# A nanobody against a HicB-like antitoxin

The target was a HicB-like antitoxin domain-containing protein from Bacillota. Its binding site comprised helices, strands and the neighbouring loops. All structures and outcomes described here came from computation rather than measurement.

Target sequence: MKIGYYAIFDYNEYDEKEEAYGISISFPDIPECISCARSEEEGLLMAQEALKLNTLTMQVYELPKMTPLKDINLKDNEKAFFISYNTEDIDLSEFTFYDDEGNVIFLQRK

Starting nanobody: QVKLQQSGGGLVQPGGSLRLSCAASESFFIILSMGWYRQAPGNQRELVATIFGPGKTKYADSVKGRFTISRDNAKNTVYLQMNNLEPGDTAVYYCNLQARDSDGTFAMYWGQGTQVTVSS

The two are predicted to dock like this:
């Protein structure tokens, strides 16, 4: 199953000449899904990892509807990137999720 | 077994202050982010503030200038100082931790939630 959403990369604090995490990354449809990066290339990888972390525990009915690019209001110094992964490509052993009581949440592969 | 233990909520009058705490029960190899989200009844959970592993912070526009996130790495604890509270800040506040262990496994944790109520 393919899971995909637009991520917003905010370059307001970005300086290409510095090794600082100046790019802020957020997903309009998944408020808890955020990250940051030192470069656009790193950001694309970090955005995909953040998306996996925040959606692998969701049932299909819990997945928010994707907001299309035309409905996303980009500010100055922002870019949108479509970030996706296929759940069939995930190595579940790379991920561990815990509930609020500290118990491991078992993921079910489709 | 890792847990996030939250404390510090409660009832306060408009203009008041509260400090939320969220402590992780163990250390992690790399902390990617620690942060606070809130959810009022009938609303989506929204980001309030986060601090990333390198120290960069991000705030929701609605709390800018009033809330401050900070971290004590020695205690694996993140704090949210909430000043000049408004009725619109009423919600359950959840802490979130995203980390990577030394074998490359990503882990995500949620706290149990802390009620904050702002009313006269």
């Amino acid at each position: 199953m393919k899971i995909g959403y637009y991520a917003i990369f905010d370059y307001n604090e970005y300086d290409e000449k510095e090794e600082a995490y100046g790019i802020s990354i957020s997903f309009p449809d998944i408020p808890e899904c955020i990250s940051c990066a030192r470069s656009e290339e790193e950001g694309l990888l970090m955005a995909q990892e953040a998306l996996k972390l925040n959606t692998l525990t969701m049932q299909v009915y819990e997945l928010p509807k994707m907001t299309p690019l035309k409905d996303i209001n980009l500010k100055d110094n922002e870019k949108a990137f479509f970030i996706s992964y296929n759940t069939e490509d995930i190595d579940l052993s790379e991920f561990t999720f815990y509930d609020d009581e500290g118990n491991v949440i078992f993921l079910q592969r489709k | 077994q890792v847990k996030l233990q939250q404390s510090g909520g409660g009832l306060v009058q408009p203009g008041g202050s509260l400090r939320l705490s969220c402590a992780a029960s163990e250390s992690f190899f790399i902390i990617l982010s620690m942060g606070w989200y809130r959810q009022a009844p009938g609303n989506q959970r929204e980001l309030v503030a986060t601090i990333f592993g390198p120290g960069k912070t991000k705030y929701a526009d609605s709390v800018k200038g009033r809330f401050t996130i900070s971290r004590d790495n020695a205690k694996n604890t993140v704090y949210l100082q909430m000043n000049n509270l408004e009725p619109g800040d009423t919600a359950v506040y959840y802490c979130n931790l995203q980390a990577r262990d030394s074998d490359g496994t990503f882990a995500m944790y949620w706290g149990q939630g802390t009620q904050v109520t702002v009313s006269s």

Numbering runs sequentially along each chain, not by an antibody scheme, and residues are the nanobody's unless assigned to the target. Each trial modified the incumbent, the best design so far, and was compared with it.

## CDR1 and CDR2

Trial 1 combined L32→M in CDR1 with K58→N in CDR2. L32 had no steady contact, and K58 only grazed target S24 and S26. In the computational screen, the pair was predicted to strengthen binding, and it was kept. M32 packed against target S35, M46 and A50, while N58 made no steady contact. Methionine's longer reach probably helped, although neighbouring contacts also shifted and neither change was tested alone.

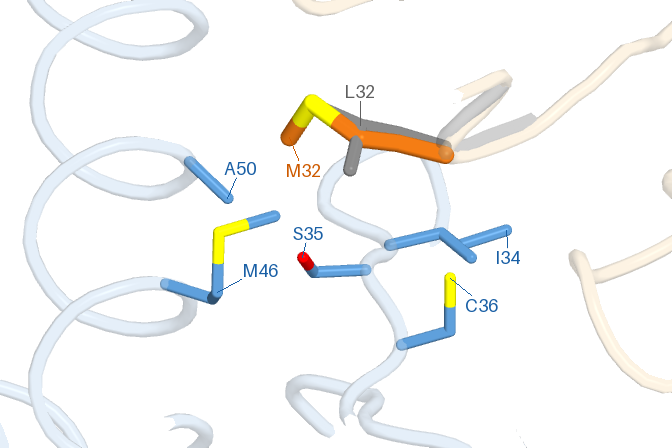
L32→M near target S35, M46 and A50, with the old binder overlaid on the new pose, the old side chain gray, the new orange and target residues blue. Here and below, any dashes link polar atoms that lie close in one sampled model; the text goes by what most predictions agree on, which may be fewer bonds.

Trial 2 made G53→F, at a CDR2 glycine that brushed target Y21 and C36. The predicted result was a large setback. No reliable pose emerged, perhaps because the ring lacked room or the loop needed glycine's flexibility.

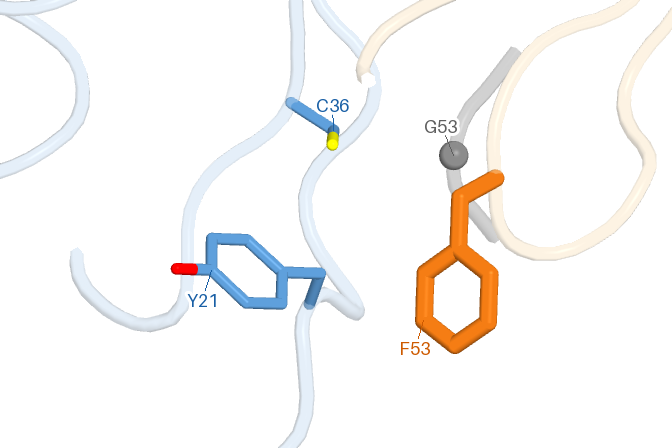
G53→F near target Y21 and C36.

Trial 3 paired S33→D with F52→L. Both original residues lay against target I34, and F52 also met target S24 and S26. With these changes in place, predicted binding was far weaker, and the pose became uncertain. A charge beside isoleucine or the loss of a broad aromatic surface could have been responsible.

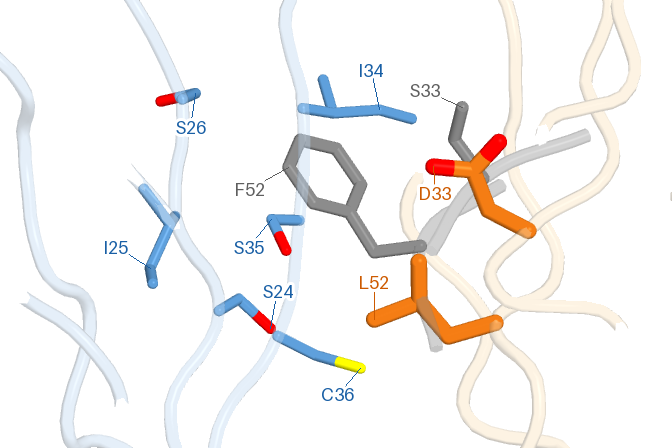
S33→D and F52→L near target S24, S26 and I34.

## The edges of the interface

Trial 4 introduced G55→N in CDR2 and R100→V in CDR3. G55 had no steady contact, and R100 just reached target M46. The screen predicted much stronger binding, and both changes entered the incumbent. The new residues were as loosely engaged as the old, so contacts did not explain the gain.

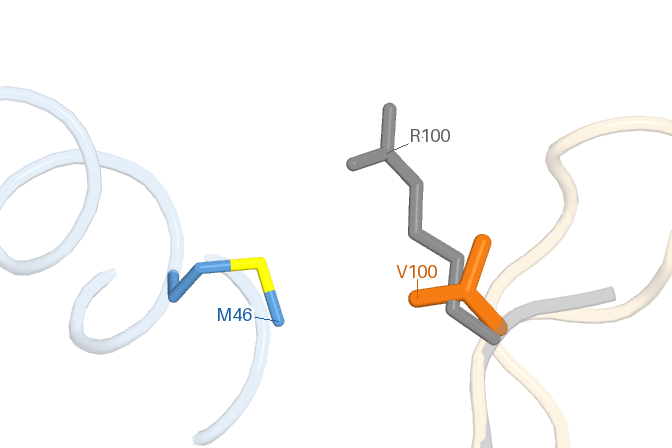
R100→V near target M46.

Trial 5 tried M32→L with K56→R. M32 rested on target S35, M46 and A50; K56, in CDR2, packed on target S24 and formed salt bridges with target D10 and E78. This was a large predicted setback. L32 made only glancing contacts, and R56 kept the bridge to target D10 but lost that to E78. Either loss may have mattered.

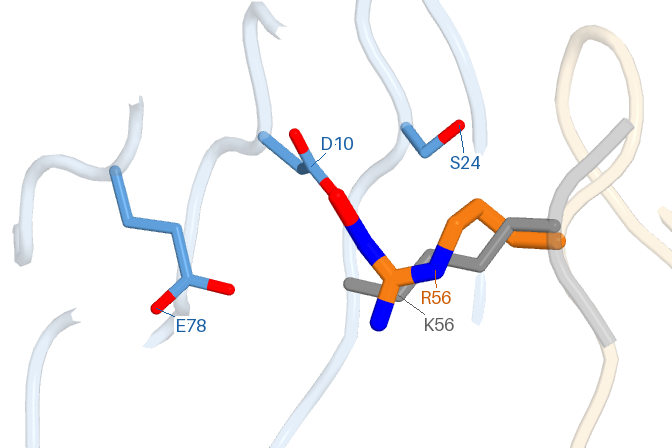
K56→R near target D10, S24 and E78.

## The CDR3 strand

Trial 6 combined F106→R with M108→F. F106 packed against target M46, E49 and F95, and M108 against target L53 and F97. Their backbones hydrogen-bonded to those of target E94, T96 and Y98, as in a β-sheet. With both replaced, binding was predicted to be far weaker, and no dependable pose was found. This largely hydrophobic surface may have rejected arginine's charge or phenylalanine's rigid bulk.

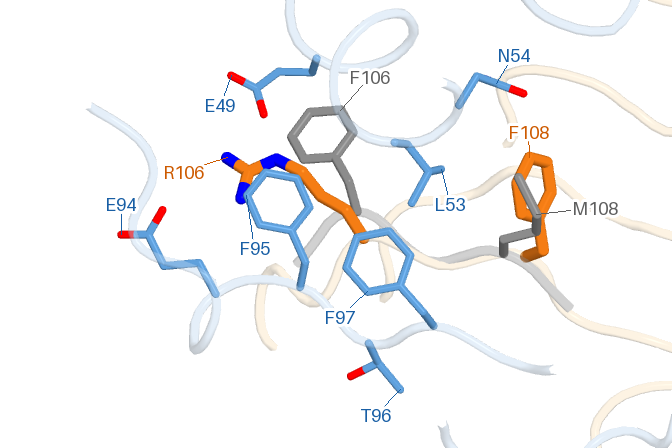
F106→R and M108→F near target E49, L53, F95 and F97.

Trial 7 made T105→I, where threonine touched target E94. The change was predicted to strengthen binding and was carried forward. I105 packed on both target E94 and F95. Isoleucine retains the β-branching that suits strands, and its larger nonpolar surface probably fitted the aromatic ring better.

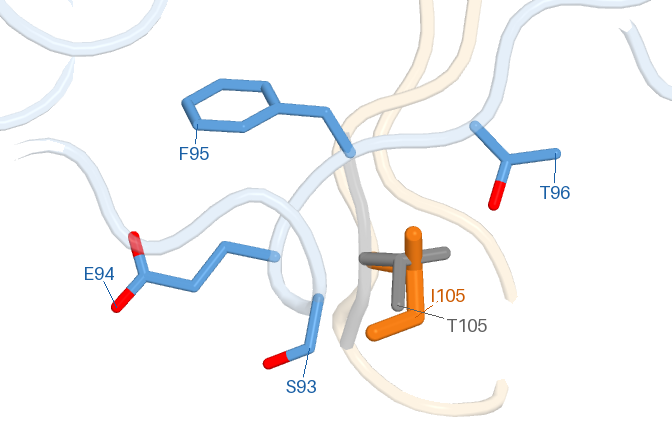
T105→I near target E94 and F95.

## CDR1 and the far end of CDR3

Trial 8 tested I30→L, at a CDR1 residue lying against target Y21 and C36. The change was predicted to be neutral, and the incumbent stood. Leucine reached the same partners, suggesting that branching mattered little here.

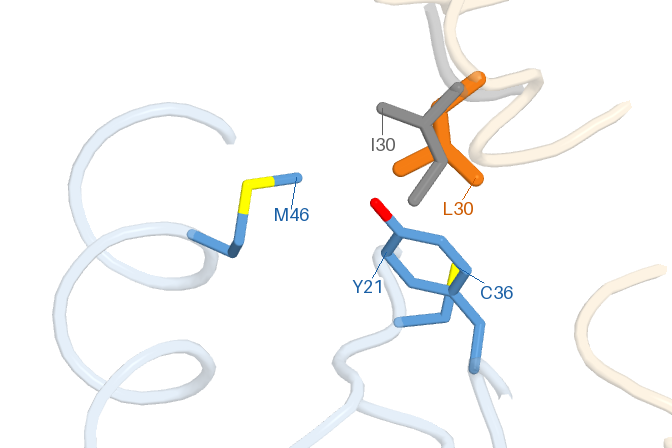
I30→L near target Y21 and C36.

Trial 9 placed M32→Y at the contact with target S35, M46 and A50. With tyrosine there, modelled binding was weaker. Y32 touched target I34, S35 and M46 but missed A50, and I30 lost target C36. Methionine apparently combined reach and flexibility in a way the ring could not.

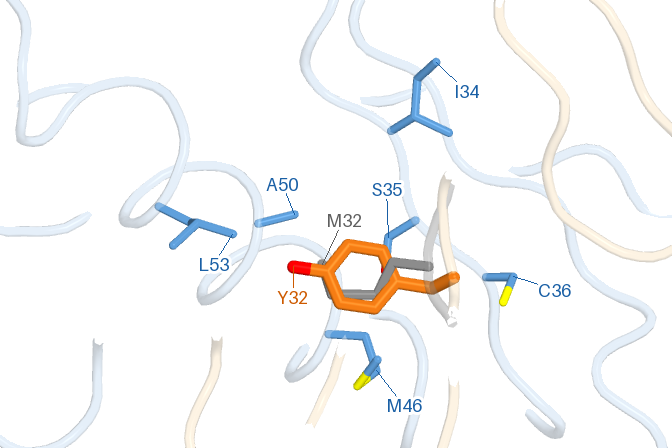
M32→Y near target I34, S35, M46 and A50.

Trial 10 joined I31→H with Y109→F. I31 skimmed target C36, and Y109 packed on target Y98. The screen predicted much weaker binding. Both replacements kept those partners, but I30 lost target C36, and framework residues K3 and W110 lost target Y98 and D100, respectively. The contacts did not reveal which change was responsible.

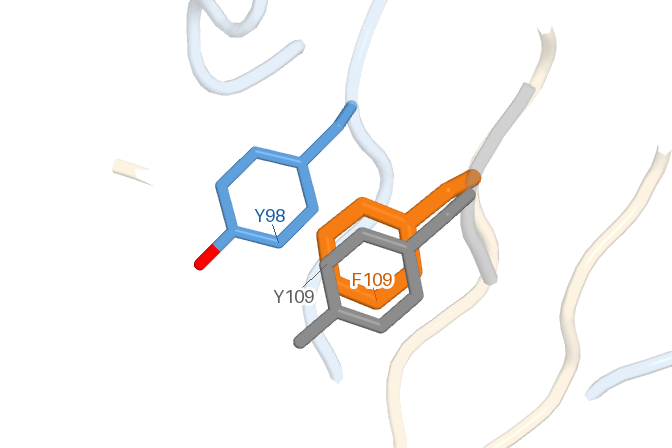
Y109→F beside target Y98.

## The CDR2 turn and the cleft beside CDR3

Trial 11 combined F29→L with P54→L. F29, in CDR1, lightly touched target Y21 and R38, while P54 packed on target E13 and G22. The pair was a predicted improvement and became the incumbent. L29 remained peripheral, but L54 added packing on target Y21, and the backbones of L54 and N55 hydrogen-bonded to target E13. Proline lacks a backbone NH, so its replacement plausibly enabled this arrangement, though it was not tested alone.

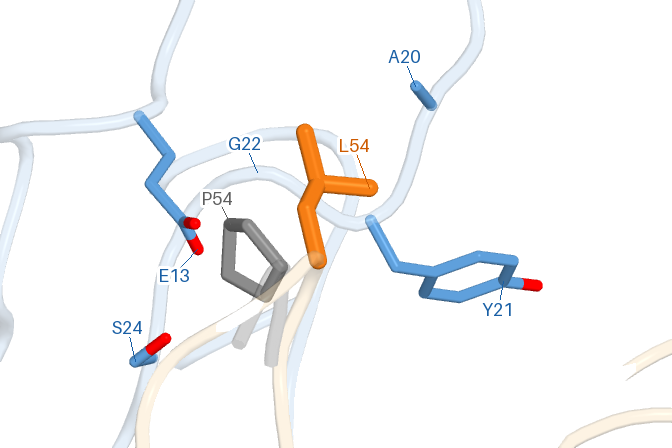
P54→L near target E13, Y21 and G22.

Trial 12 made I30→Y and Q98→L. I30 now packed on target Y21 and M46. Q98, in CDR3, lay against target L53 and hydrogen-bonded to target N54 and the backbone of target E32. With both changes in place, computed binding was far weaker. Y30 lost target M46, and L98 retained the packing but could not form glutamine's hydrogen bonds, a likely part of the cost.

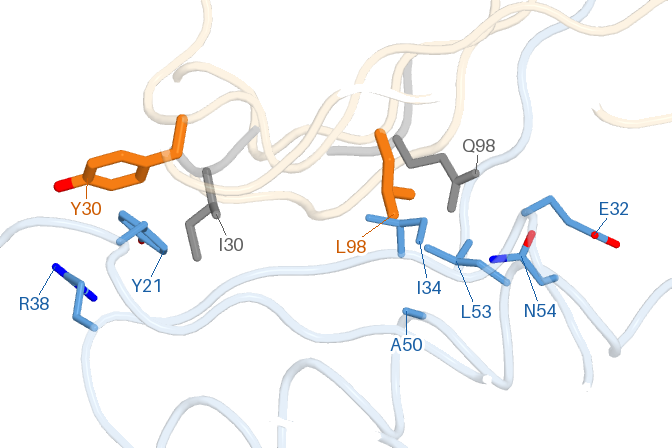
I30→Y and Q98→L near target Y21, E32, L53 and N54.

Trial 13 applied M32→L and L54→P, replacing the methionine on target S35, M46 and A50 and the leucine on target E13, Y21 and G22. The screen predicted a large loss of binding. L32 again made only light contacts, P54 packed solely on target E13, and the backbone hydrogen bonds to that glutamate disappeared. Both positions probably contributed.

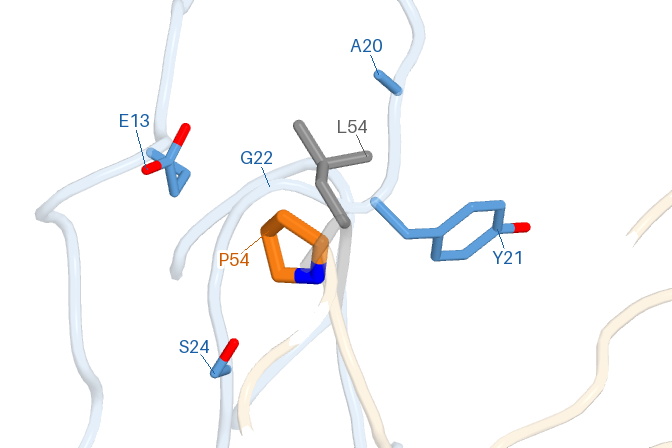
L54→P near target E13, Y21 and G22.

Trial 14 paired Q98→F with F106→M. Q98 bridged target E32 and N54, and F106 covered target M46, E49 and F95. The prediction was a severe setback, with no trustworthy pose. Losing either the hydrogen-bonding amide or the aromatic packing could have accounted for it.

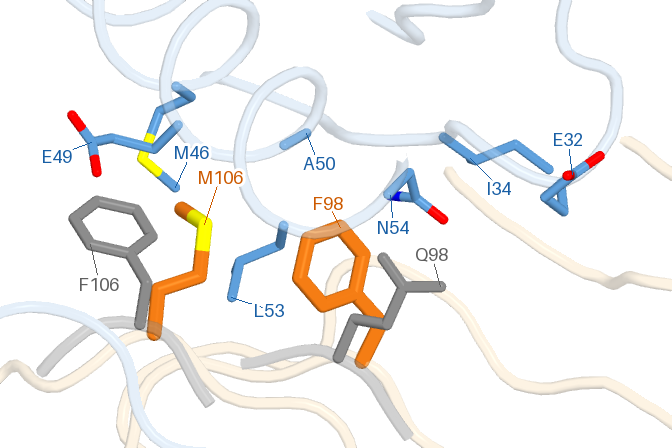
Q98→F and F106→M near target E32, M46, E49 and N54.

Trial 15 combined L54→N with K56→R. L54 packed on target E13, Y21 and G22, while K56 touched target S24 and formed a salt bridge with target D10. With this pair, predicted binding was weaker. N54 hydrogen-bonded to target S24 and the backbone of target Y21, and R56 kept the bridge, but the backbone bonds to target E13 vanished. The new polar contacts apparently did not compensate.

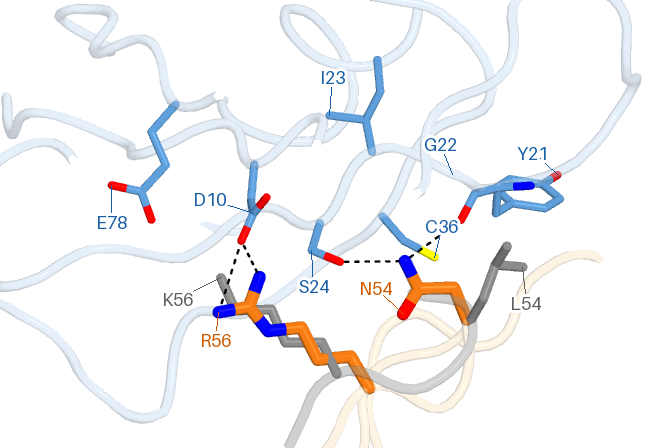
L54→N and K56→R near target D10, Y21 and S24.

Trial 16 introduced N55→Q and Q98→E. N55 bonded through its backbone to target E13, and Q98 to target E32 and N54. The screen predicted far weaker binding and gave no credible pose. Glutamate cannot ordinarily donate a hydrogen bond as glutamine does, which may explain the result, although N55→Q could also have disturbed CDR2.

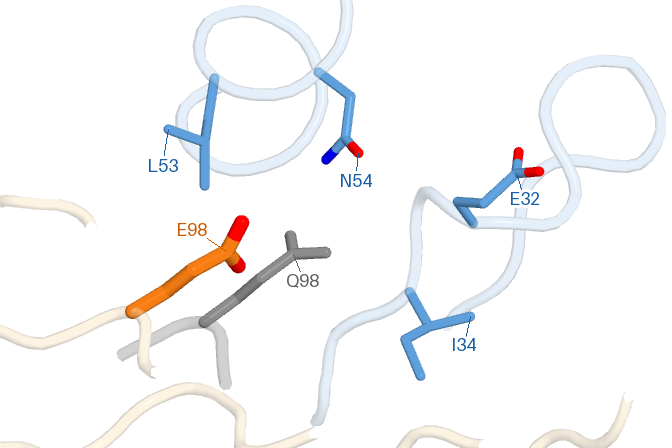
Q98→E near target E32, L53 and N54.

## What the target wants from a binder

The best design was that of trial 11, carrying F29→L, L32→M, P54→L, G55→N, K58→N, R100→V and T105→I. Its modelled interface was confident, and its predicted binding far exceeded that of the start.

Final nanobody: QVKLQQSGGGLVQPGGSLRLSCAASESFLIIMSMGWYRQAPGNQRELVATIFGLNKTNYADSVKGRFTISRDNAKNTVYLQMNNLEPGDTAVYYCNLQAVDSDGIFAMYWGQGTQVTVSS

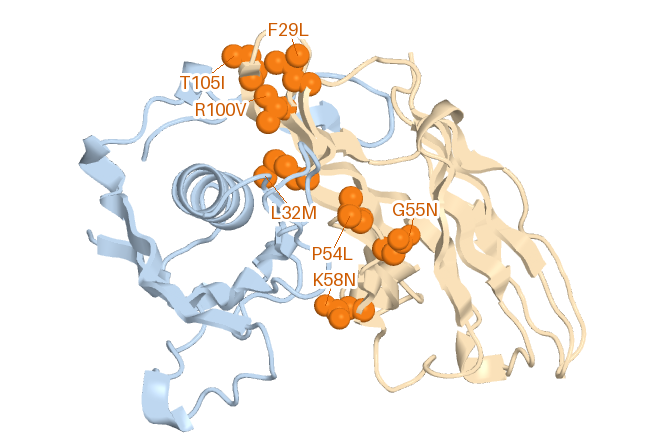
The final complex, with the target pale blue, the nanobody pale orange and side chains that differ from the start as orange spheres.

The predictions favored a CDR3 strand paired with target residues 94–98 and bearing hydrophobic I105, F106 and M108, alongside Q98 to hydrogen-bond with target E32 and N54. In CDR1, they favored flexible M32 against target M46 and A50, and either isoleucine or leucine at position 30. In CDR2, they favored small G53, aromatic F52 on target I34, L54 with a backbone free to bond to target E13, and K56 near acidic target D10. N55 and V100 were favored together, for reasons that remained unclear.

The clearest things to avoid were bulky rings at positions 32 and 53. The predictions also disfavored designs with leucine at 32, proline at 54, arginine at 56, a charge at 33 or 106, or any tested replacement for Q98, although each of these was assessed only alongside another change.